Side-chain edits in a nanobody against a TfoX C-terminal domain-containing protein

The starting design is a 124-residue nanobody that sits against a largely helical face of its target, a TfoX C-terminal domain-containing protein. All structures and binding effects described here are computed, not measured.

Target sequence: MDRLSKLPNIGKVLEEKLIDAGVKNADELKVIGSKEAFIKIKNIDDTSCYNMLCALEGAIQGVRWHELSQDIKQDLKFFFQSLK

Starting nanobody: DVQLVESGGGLVQAGGSLRLSCAASGFTFNDYMLYWGRQAPGKGREWVSGIVGWLDKIAYASSVKGRFTISRDNAKNTLYLQMNNLKPEDTALYYCARSSHSRGGSPYYYRLHWGQGTQVTVSS

Co-folded model of the target and the binder:
Amino acid sequence: MDRLSKLPNIGKVLEEKLIDAGVKNADELKVIGSKEAFIKIKNIDDTSCYNMLCALEGAIQGVRWHELSQDIKQDLKFFFQSLK
Amino acid sequence: DVQLVESGGGLVQAGGSLRLSCAASGFTFNDYMLYWGRQAPGKGREWVSGIVGWLDKIAYASSVKGRFTISRDNAKNTLYLQMNNLKPEDTALYYCARSSHSRGGSPYYYRLHWGQGTQVTVSS
């Protein structure tokens, strides 16, 4: 099973947050998706932000987060705003 | 096949109201994020309001907050936008959209699904 930190955008800090939230490896992240993973982190970490959500999606897609399409960034932004 | 069909647009005087509808088919309605966007003449596309189906969470753009209300009828697979206190600057083509993937895993999602739109024109 691949470590989370092998994915783009996921450094040591984000890997620890994912593991603490119950997302243990890259395969689990890809199965649950960026939005559900973000909710899991937000439930235990009040410093979660829009850029973290984008980082998770980019990791799943295999791209750097600023390379995500504008349509996807807007989709994530509305999702993030809905959680306030 | 995913289909989104908007209706309810028209001409209205400033201060008036309209209710837009978006009939959806071809997907499990509650598993997606659904939203309204608009495009005014000579301007880029603007997001108006959205609902996260599986969380029942709602968000609005600041320009419409307090005047517009998004809602849905799951039995009819229909998304609504109630637009009150309309202003000339609300004139635009209004369209509904579905997120590219369901709430679960995300195999492929470079494109949102869009309707064709319904025209709203607010005269002064």

Numbering runs sequentially along each chain, without an antibody scheme. Binder Met33, Trp47, Val52 and Ala59 gather around target Phe78 and Phe79. Binder Trp54 lies against target Lys35 and Phe79 and hydrogen-bonds to Glu36, while binder Lys57 meets target Ser82. In CDR3, Tyr110 touches target Gln61, and Leu112 rests on target Asp71 and Asp75. Each round edits the parent, the best nanobody so far.

Round 1. With p.Tyr109Lys and p.Tyr110Thr, the variant ranks about level with the parent, which is retained. Binder Tyr109 only grazes target Glu57, Gln61 and Ile72 in the parent, and binder Tyr110 contacts target Gln61. The variant cannot be placed reliably, but the tie suggests that neither ring is essential at this stage.

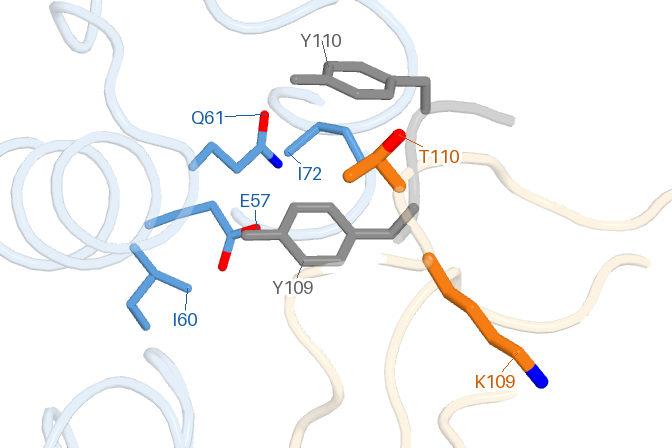
Edits p.Tyr109Lys and p.Tyr110Thr, with old side chains gray, new ones orange, and target Glu57, Ile60, Gln61 and Ile72 blue. These views use one predicted model apiece and draw its polar contacts as dashes; some don't hold up in repeat predictions, and the text doesn't count them.

Round 2. Combining p.Trp54Val with p.Gly104Tyr scores below the parent. Valine cannot reproduce tryptophan's hydrogen bond to target Glu36 or its broad cover of Lys35 and Phe79, and tyrosine adds bulk where glycine skirts target Val31 to Gly33. Either could hurt, though the variant's position is uncertain.

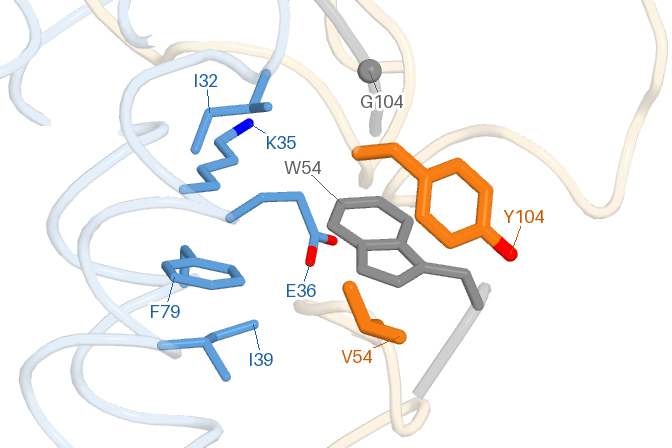
Edits p.Trp54Val and p.Gly104Tyr, overlaid on the parent's pose near target Ile32, Lys35, Glu36 and Phe79.

Round 3. The pair p.Gly50Pro and p.Ser99Asp comes out behind in the prediction. No dependable complex emerges. Proline may strain the backbone beside target Phe78, and aspartate may be repelled by target Asp75, which the parent's serine lightly touches.

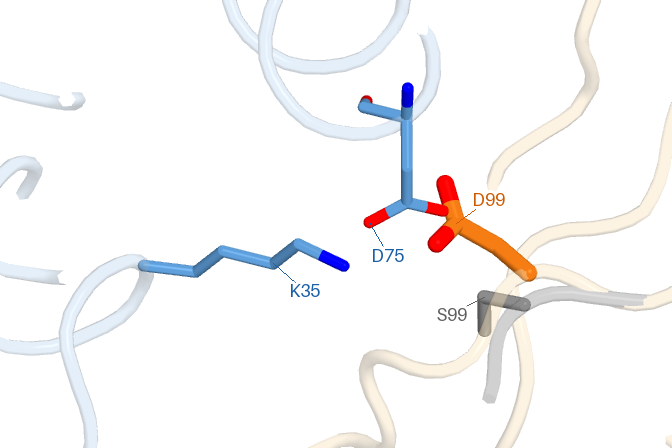
Edit p.Ser99Asp, overlaid on the parent's pose near target Lys35 and Asp75.

Round 4. A variant carrying p.Val52Glu and p.Ser99Tyr ranks lower. Its placement is unresolved, but the parent suggests two possible costs: a charge replaces the valine against target Phe79, and a large ring replaces the small serine near target Lys35 and Asp75.

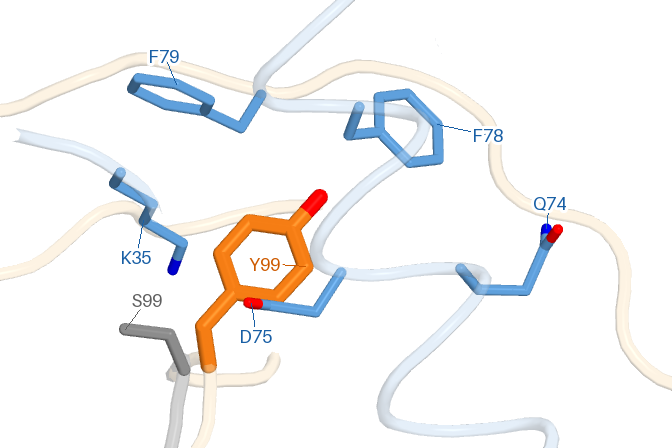
Edit p.Ser99Tyr, overlaid on the parent's pose near target Lys35, Asp75, Phe78 and Phe79.

Round 5. The edits p.Gly50Tyr and p.Tyr109Arg score below the parent, so the starting design continues. Binder Gly50 may leave needed room beside target Phe78, which would also fit the proline result. Without a trustworthy model, arginine's effect near target Glu57 is unknown.

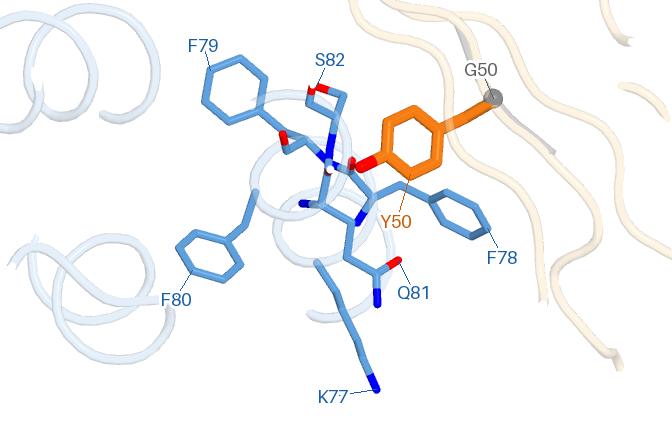
Edit p.Gly50Tyr, overlaid on the parent's pose along target Lys77 to Ser82.

Round 6. With p.His101Asp and p.Leu112Ile, the design comes out far ahead in the prediction and becomes the parent. Local contacts hardly explain this: binder residue 101 still grazes target Lys35, and residue 112 still rests on target Asp71 and Asp75. However, the whole nanobody shifts. Its Met33 reaches target Lys35, its Tyr35 meets target Phe78, and its Trp47 forms a backbone hydrogen bond with target Gln74, while its Tyr110 leaves target Gln61. The new seating may account for the gain.

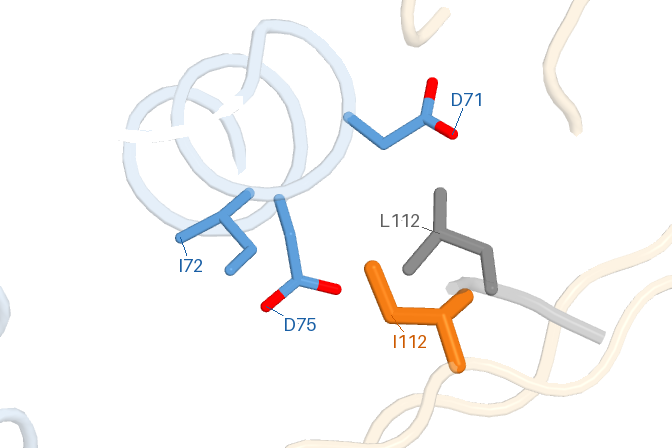
Edit p.Leu112Ile beside target Asp71, Ile72 and Asp75.

Round 7. Together, p.Tyr35Asn and p.Ser102Met rank far lower. Asparagine keeps contact with target Phe78 but loses tyrosine's hydrogen bond and packing with Asp75, probably because it is too short. Binder residue 102 merely trades a faint contact with target Ile32 for one with Glu36.

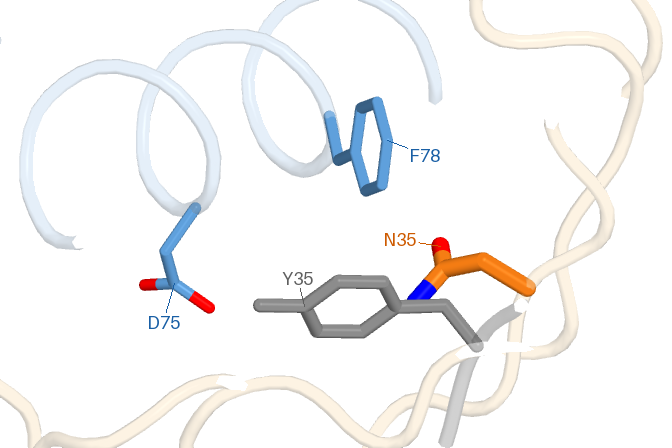
Edit p.Tyr35Asn beside target Asp75 and Phe78.

Round 8. Introducing p.Pro107Glu and p.Tyr110Pro puts the variant behind the parent. Binder residue 107 has no lasting target contact in either form. Binder Tyr110 now hydrogen-bonds to target Lys35 and Asp75 and lies against Glu57 and Ile72, whereas proline meets only Gln61. Abandoning that charged patch is a plausible cost.

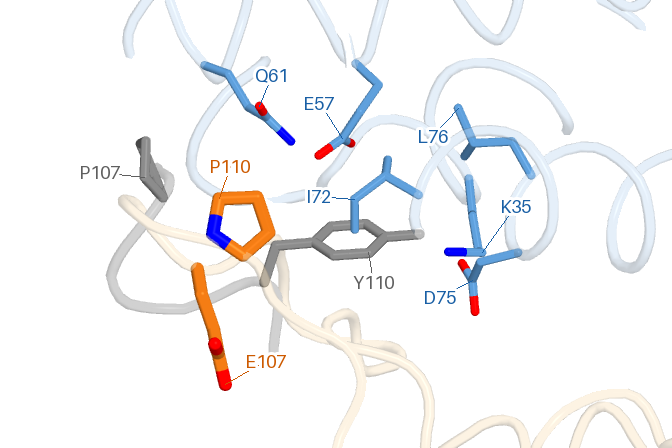
Edits p.Pro107Glu and p.Tyr110Pro with target Lys35, Glu57, Gln61 and Asp75.

Round 9. The combination of p.Leu55Glu and p.Arg103His scores far below the parent. There, binder Leu55 leans on target Ile39, and binder Arg103 has no consistent partner. Glutamate may suit that nonpolar spot poorly, but the variant yields no reliable structure.

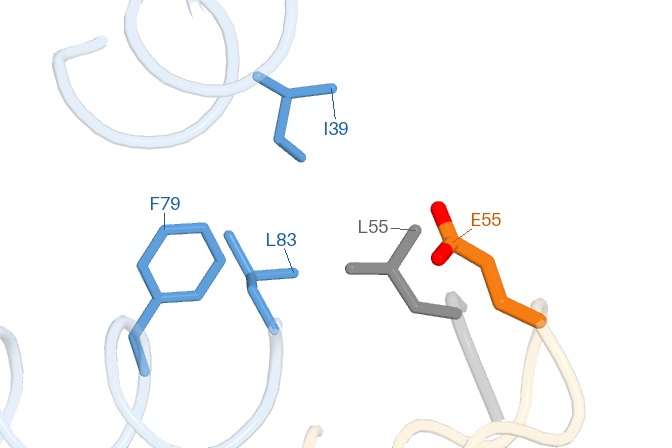
Edit p.Leu55Glu near target Ile39, Phe79 and Leu83.

Round 10. The edits p.Lys57Arg and p.Ser100Asp rank higher, and both carry forward. Arginine keeps lysine's contact with target Ser82, hydrogen-bonds to its backbone and reaches Leu83; its guanidinium group plausibly suits the exposed carbonyls at a helix end. Binder residue 100 loses a faint contact with target Lys35. Elsewhere, binder Gly104 and Tyr108 gain hydrogen bonds to target Val31 and Glu57, respectively. Neither edit can be credited alone.

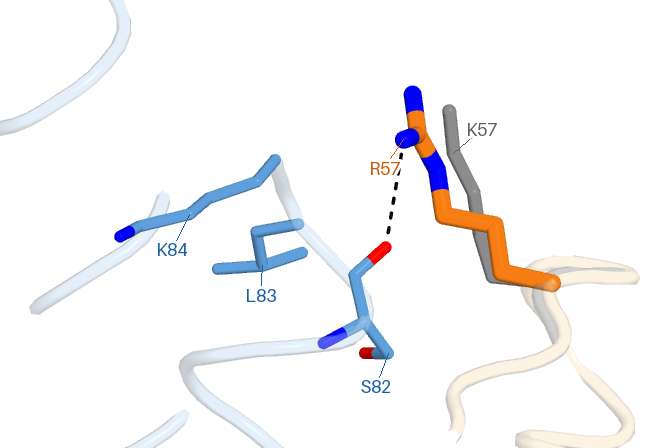
Edit p.Lys57Arg beside target Ser82, Leu83 and Lys84.

Round 11. With p.Met33Asn and p.Ser99Leu, the design falls far behind in the prediction. Methionine spans target Lys35, Phe78 and Phe79, whereas asparagine only brushes Lys35 and Asp75. Leucine touches target Asp75 but cannot make serine's hydrogen bonds to it and Lys35. Both losses probably matter.

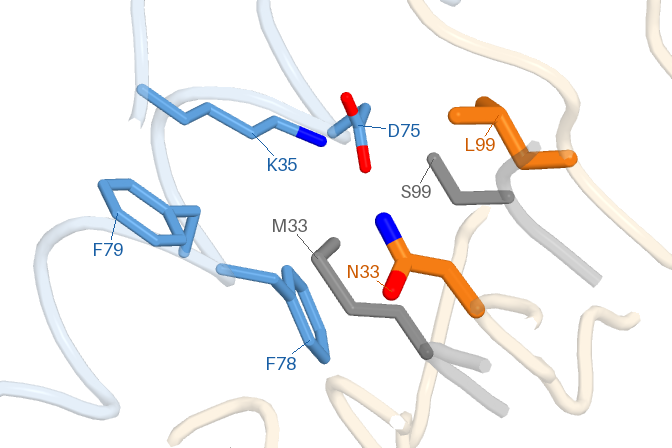
Edits p.Met33Asn and p.Ser99Leu with target Lys35, Asp75, Phe78 and Phe79.

Round 12. Pairing p.Leu55Val with p.Ile112His ranks far lower. The parent's Ile112 fits against target Asp71, Ile72 and Asp75, while its Leu55 skims target Ile39, Phe79 and Leu83. A flat, polar histidine may fit less well than isoleucine, although the variant's arrangement is too uncertain to confirm this.

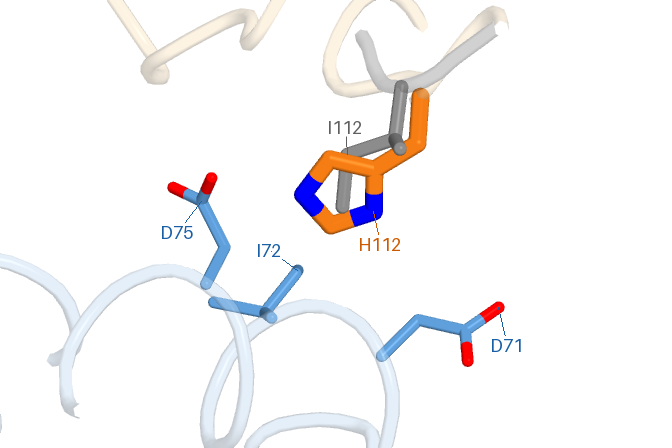
Edit p.Ile112His near target Asp71, Ile72 and Asp75.

Round 13. A design with p.Leu34Ile and p.Tyr110Thr scores above the parent and replaces it. Binder residue 34 loses a marginal contact with target Phe78. Threonine gives up tyrosine's broad packing and bond to target Asp75, but keeps Ile72 and hydrogen-bonds to Lys35 and Glu57. Binder Arg45 and Ser102 also gain hydrogen bonds, while those of Gly104 and Tyr108 disappear. The same threonine accompanies a tie in round 1, so its value may depend on the pose or the companion edit.

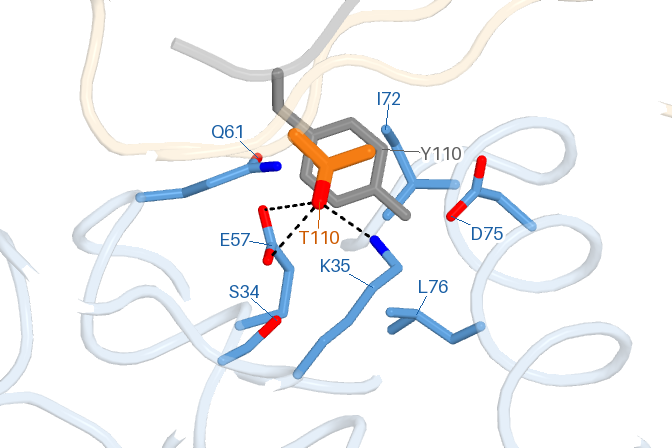
Edit p.Tyr110Thr among target Lys35, Glu57, Ile72 and Asp75.

Round 14. The edits p.Leu55Tyr and p.Ala59Tyr come out far behind. Binder Tyr55 gains firmer contact with target Ile39, but binder Tyr59 loses alanine's contact with target Ser82. Binder Trp47 also parts from target Lys77 and Gln81, suggesting that added bulk disturbs the fit along this helix.

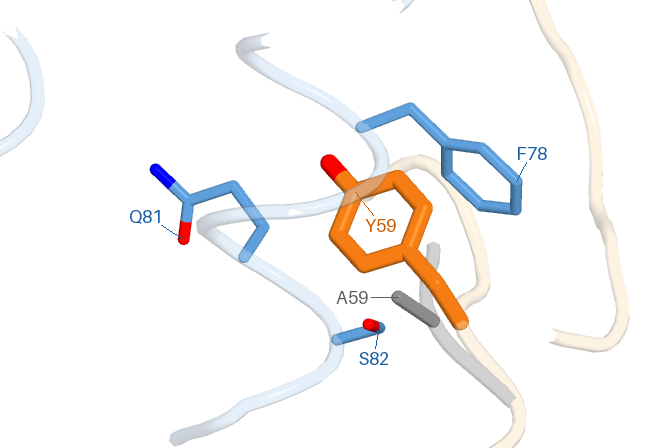
Edit p.Ala59Tyr beside target Phe78, Gln81 and Ser82.

Round 15. After p.Met33Ile and p.Tyr109Lys, the variant ranks lower. Both positions keep their target partners, Lys35, Phe78 and Phe79 for the first and Gln61 for the second, so direct contacts offer no explanation. The cost may be indirect, as binder Tyr35 loses target Phe78 and binder Trp47 loses packing against target Gln74.

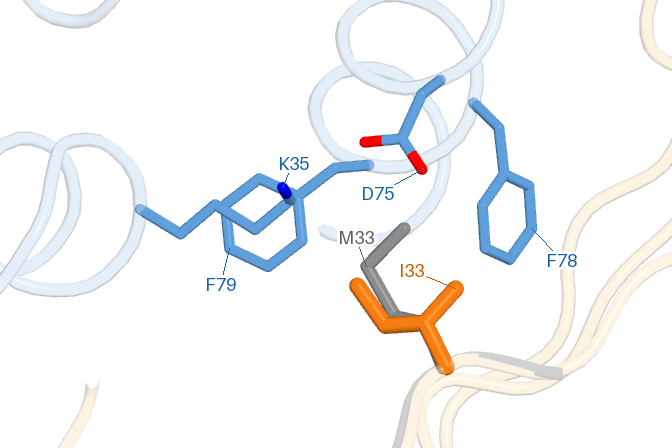
Edit p.Met33Ile among target Lys35, Asp75, Phe78 and Phe79.

Round 16. The pair p.Tyr35Phe and p.Ser102Ala scores far below the parent. Each edit removes a hydroxyl: phenylalanine retains target Phe78 but loses Asp75, and alanine loses serine's hydrogen bonds to the backbone of target Val31 and Ile32. Other polar links vanish too, and a new salt bridge from binder Asp101 to target Lys35 apparently cannot compensate. As in round 7, the two positions' effects are inseparable.

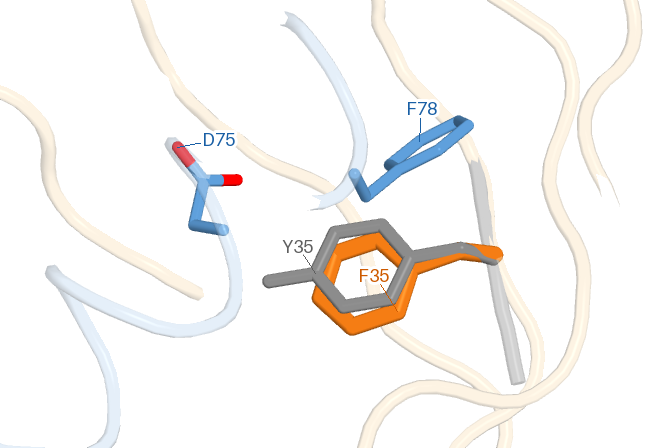
Edit p.Tyr35Phe beside target Asp75 and Phe78.

Round 17. With p.Arg57Trp and p.Ser99Trp, the design ranks far lower, and the parent stands. The parent's Arg57 hydrogen-bonds to the backbone of target Ser82 and Leu83, and its Ser99 to target Asp75. Bulky indoles probably disrupt these links, though no credible complex is available to inspect.

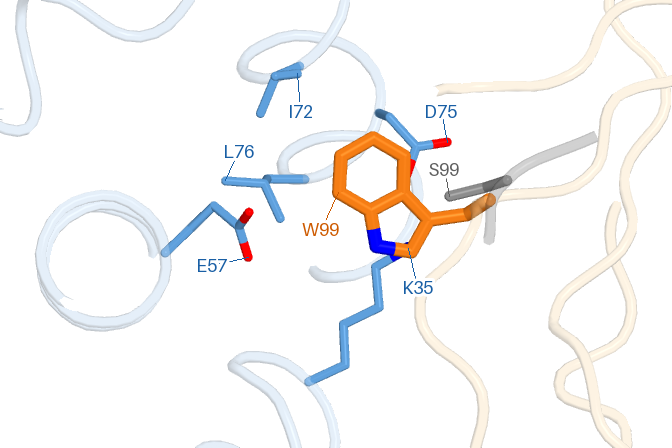
Edit p.Ser99Trp near target Lys35, Glu57, Ile72 and Asp75.

The best design is that of round 13, carrying p.Leu34Ile, p.Lys57Arg, p.Ser100Asp, p.His101Asp, p.Tyr110Thr and p.Leu112Ile. It ranks far above the start in predicted binding, with a confidently modelled interface.

Final nanobody: DVQLVESGGGLVQAGGSLRLSCAASGFTFNDYMIYWGRQAPGKGREWVSGIVGWLDRIAYASSVKGRFTISRDNAKNTLYLQMNNLKPEDTALYYCARSDDSRGGSPYYTRIHWGQGTQVTVSS

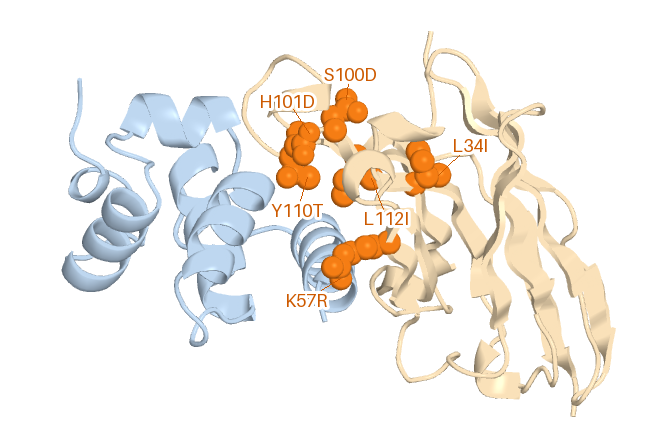
The final complex, with the target pale blue, the binder pale orange and side chains that differ from the start as orange spheres.

Against this target, the predictions favor nonpolar cover for Phe78 and Phe79, supplied by binder Met33, Trp47, Val52 and a small Ala59. Around that core they favor hydroxyl groups: binder Tyr35 and Ser99 for target Asp75, binder Thr110 for target Lys35 and Glu57, and binder Ser102 for the target backbone at Val31 and Ile32. At the edges, they favor binder Trp54 by target Glu36, binder Arg57 at the target's Ser82 and Leu83 backbone, and a branched binder Ile112 against target Asp71, Ile72 and Asp75.

Because edits come in pairs, preferences at single positions remain inferences. With that caution, the predictions disfavor putting charge against the nonpolar patch, enlarging binder positions 50, 59 or 99, replacing binder Met33 or Leu55, and removing the hydroxyls at binder positions 35 and 102 together.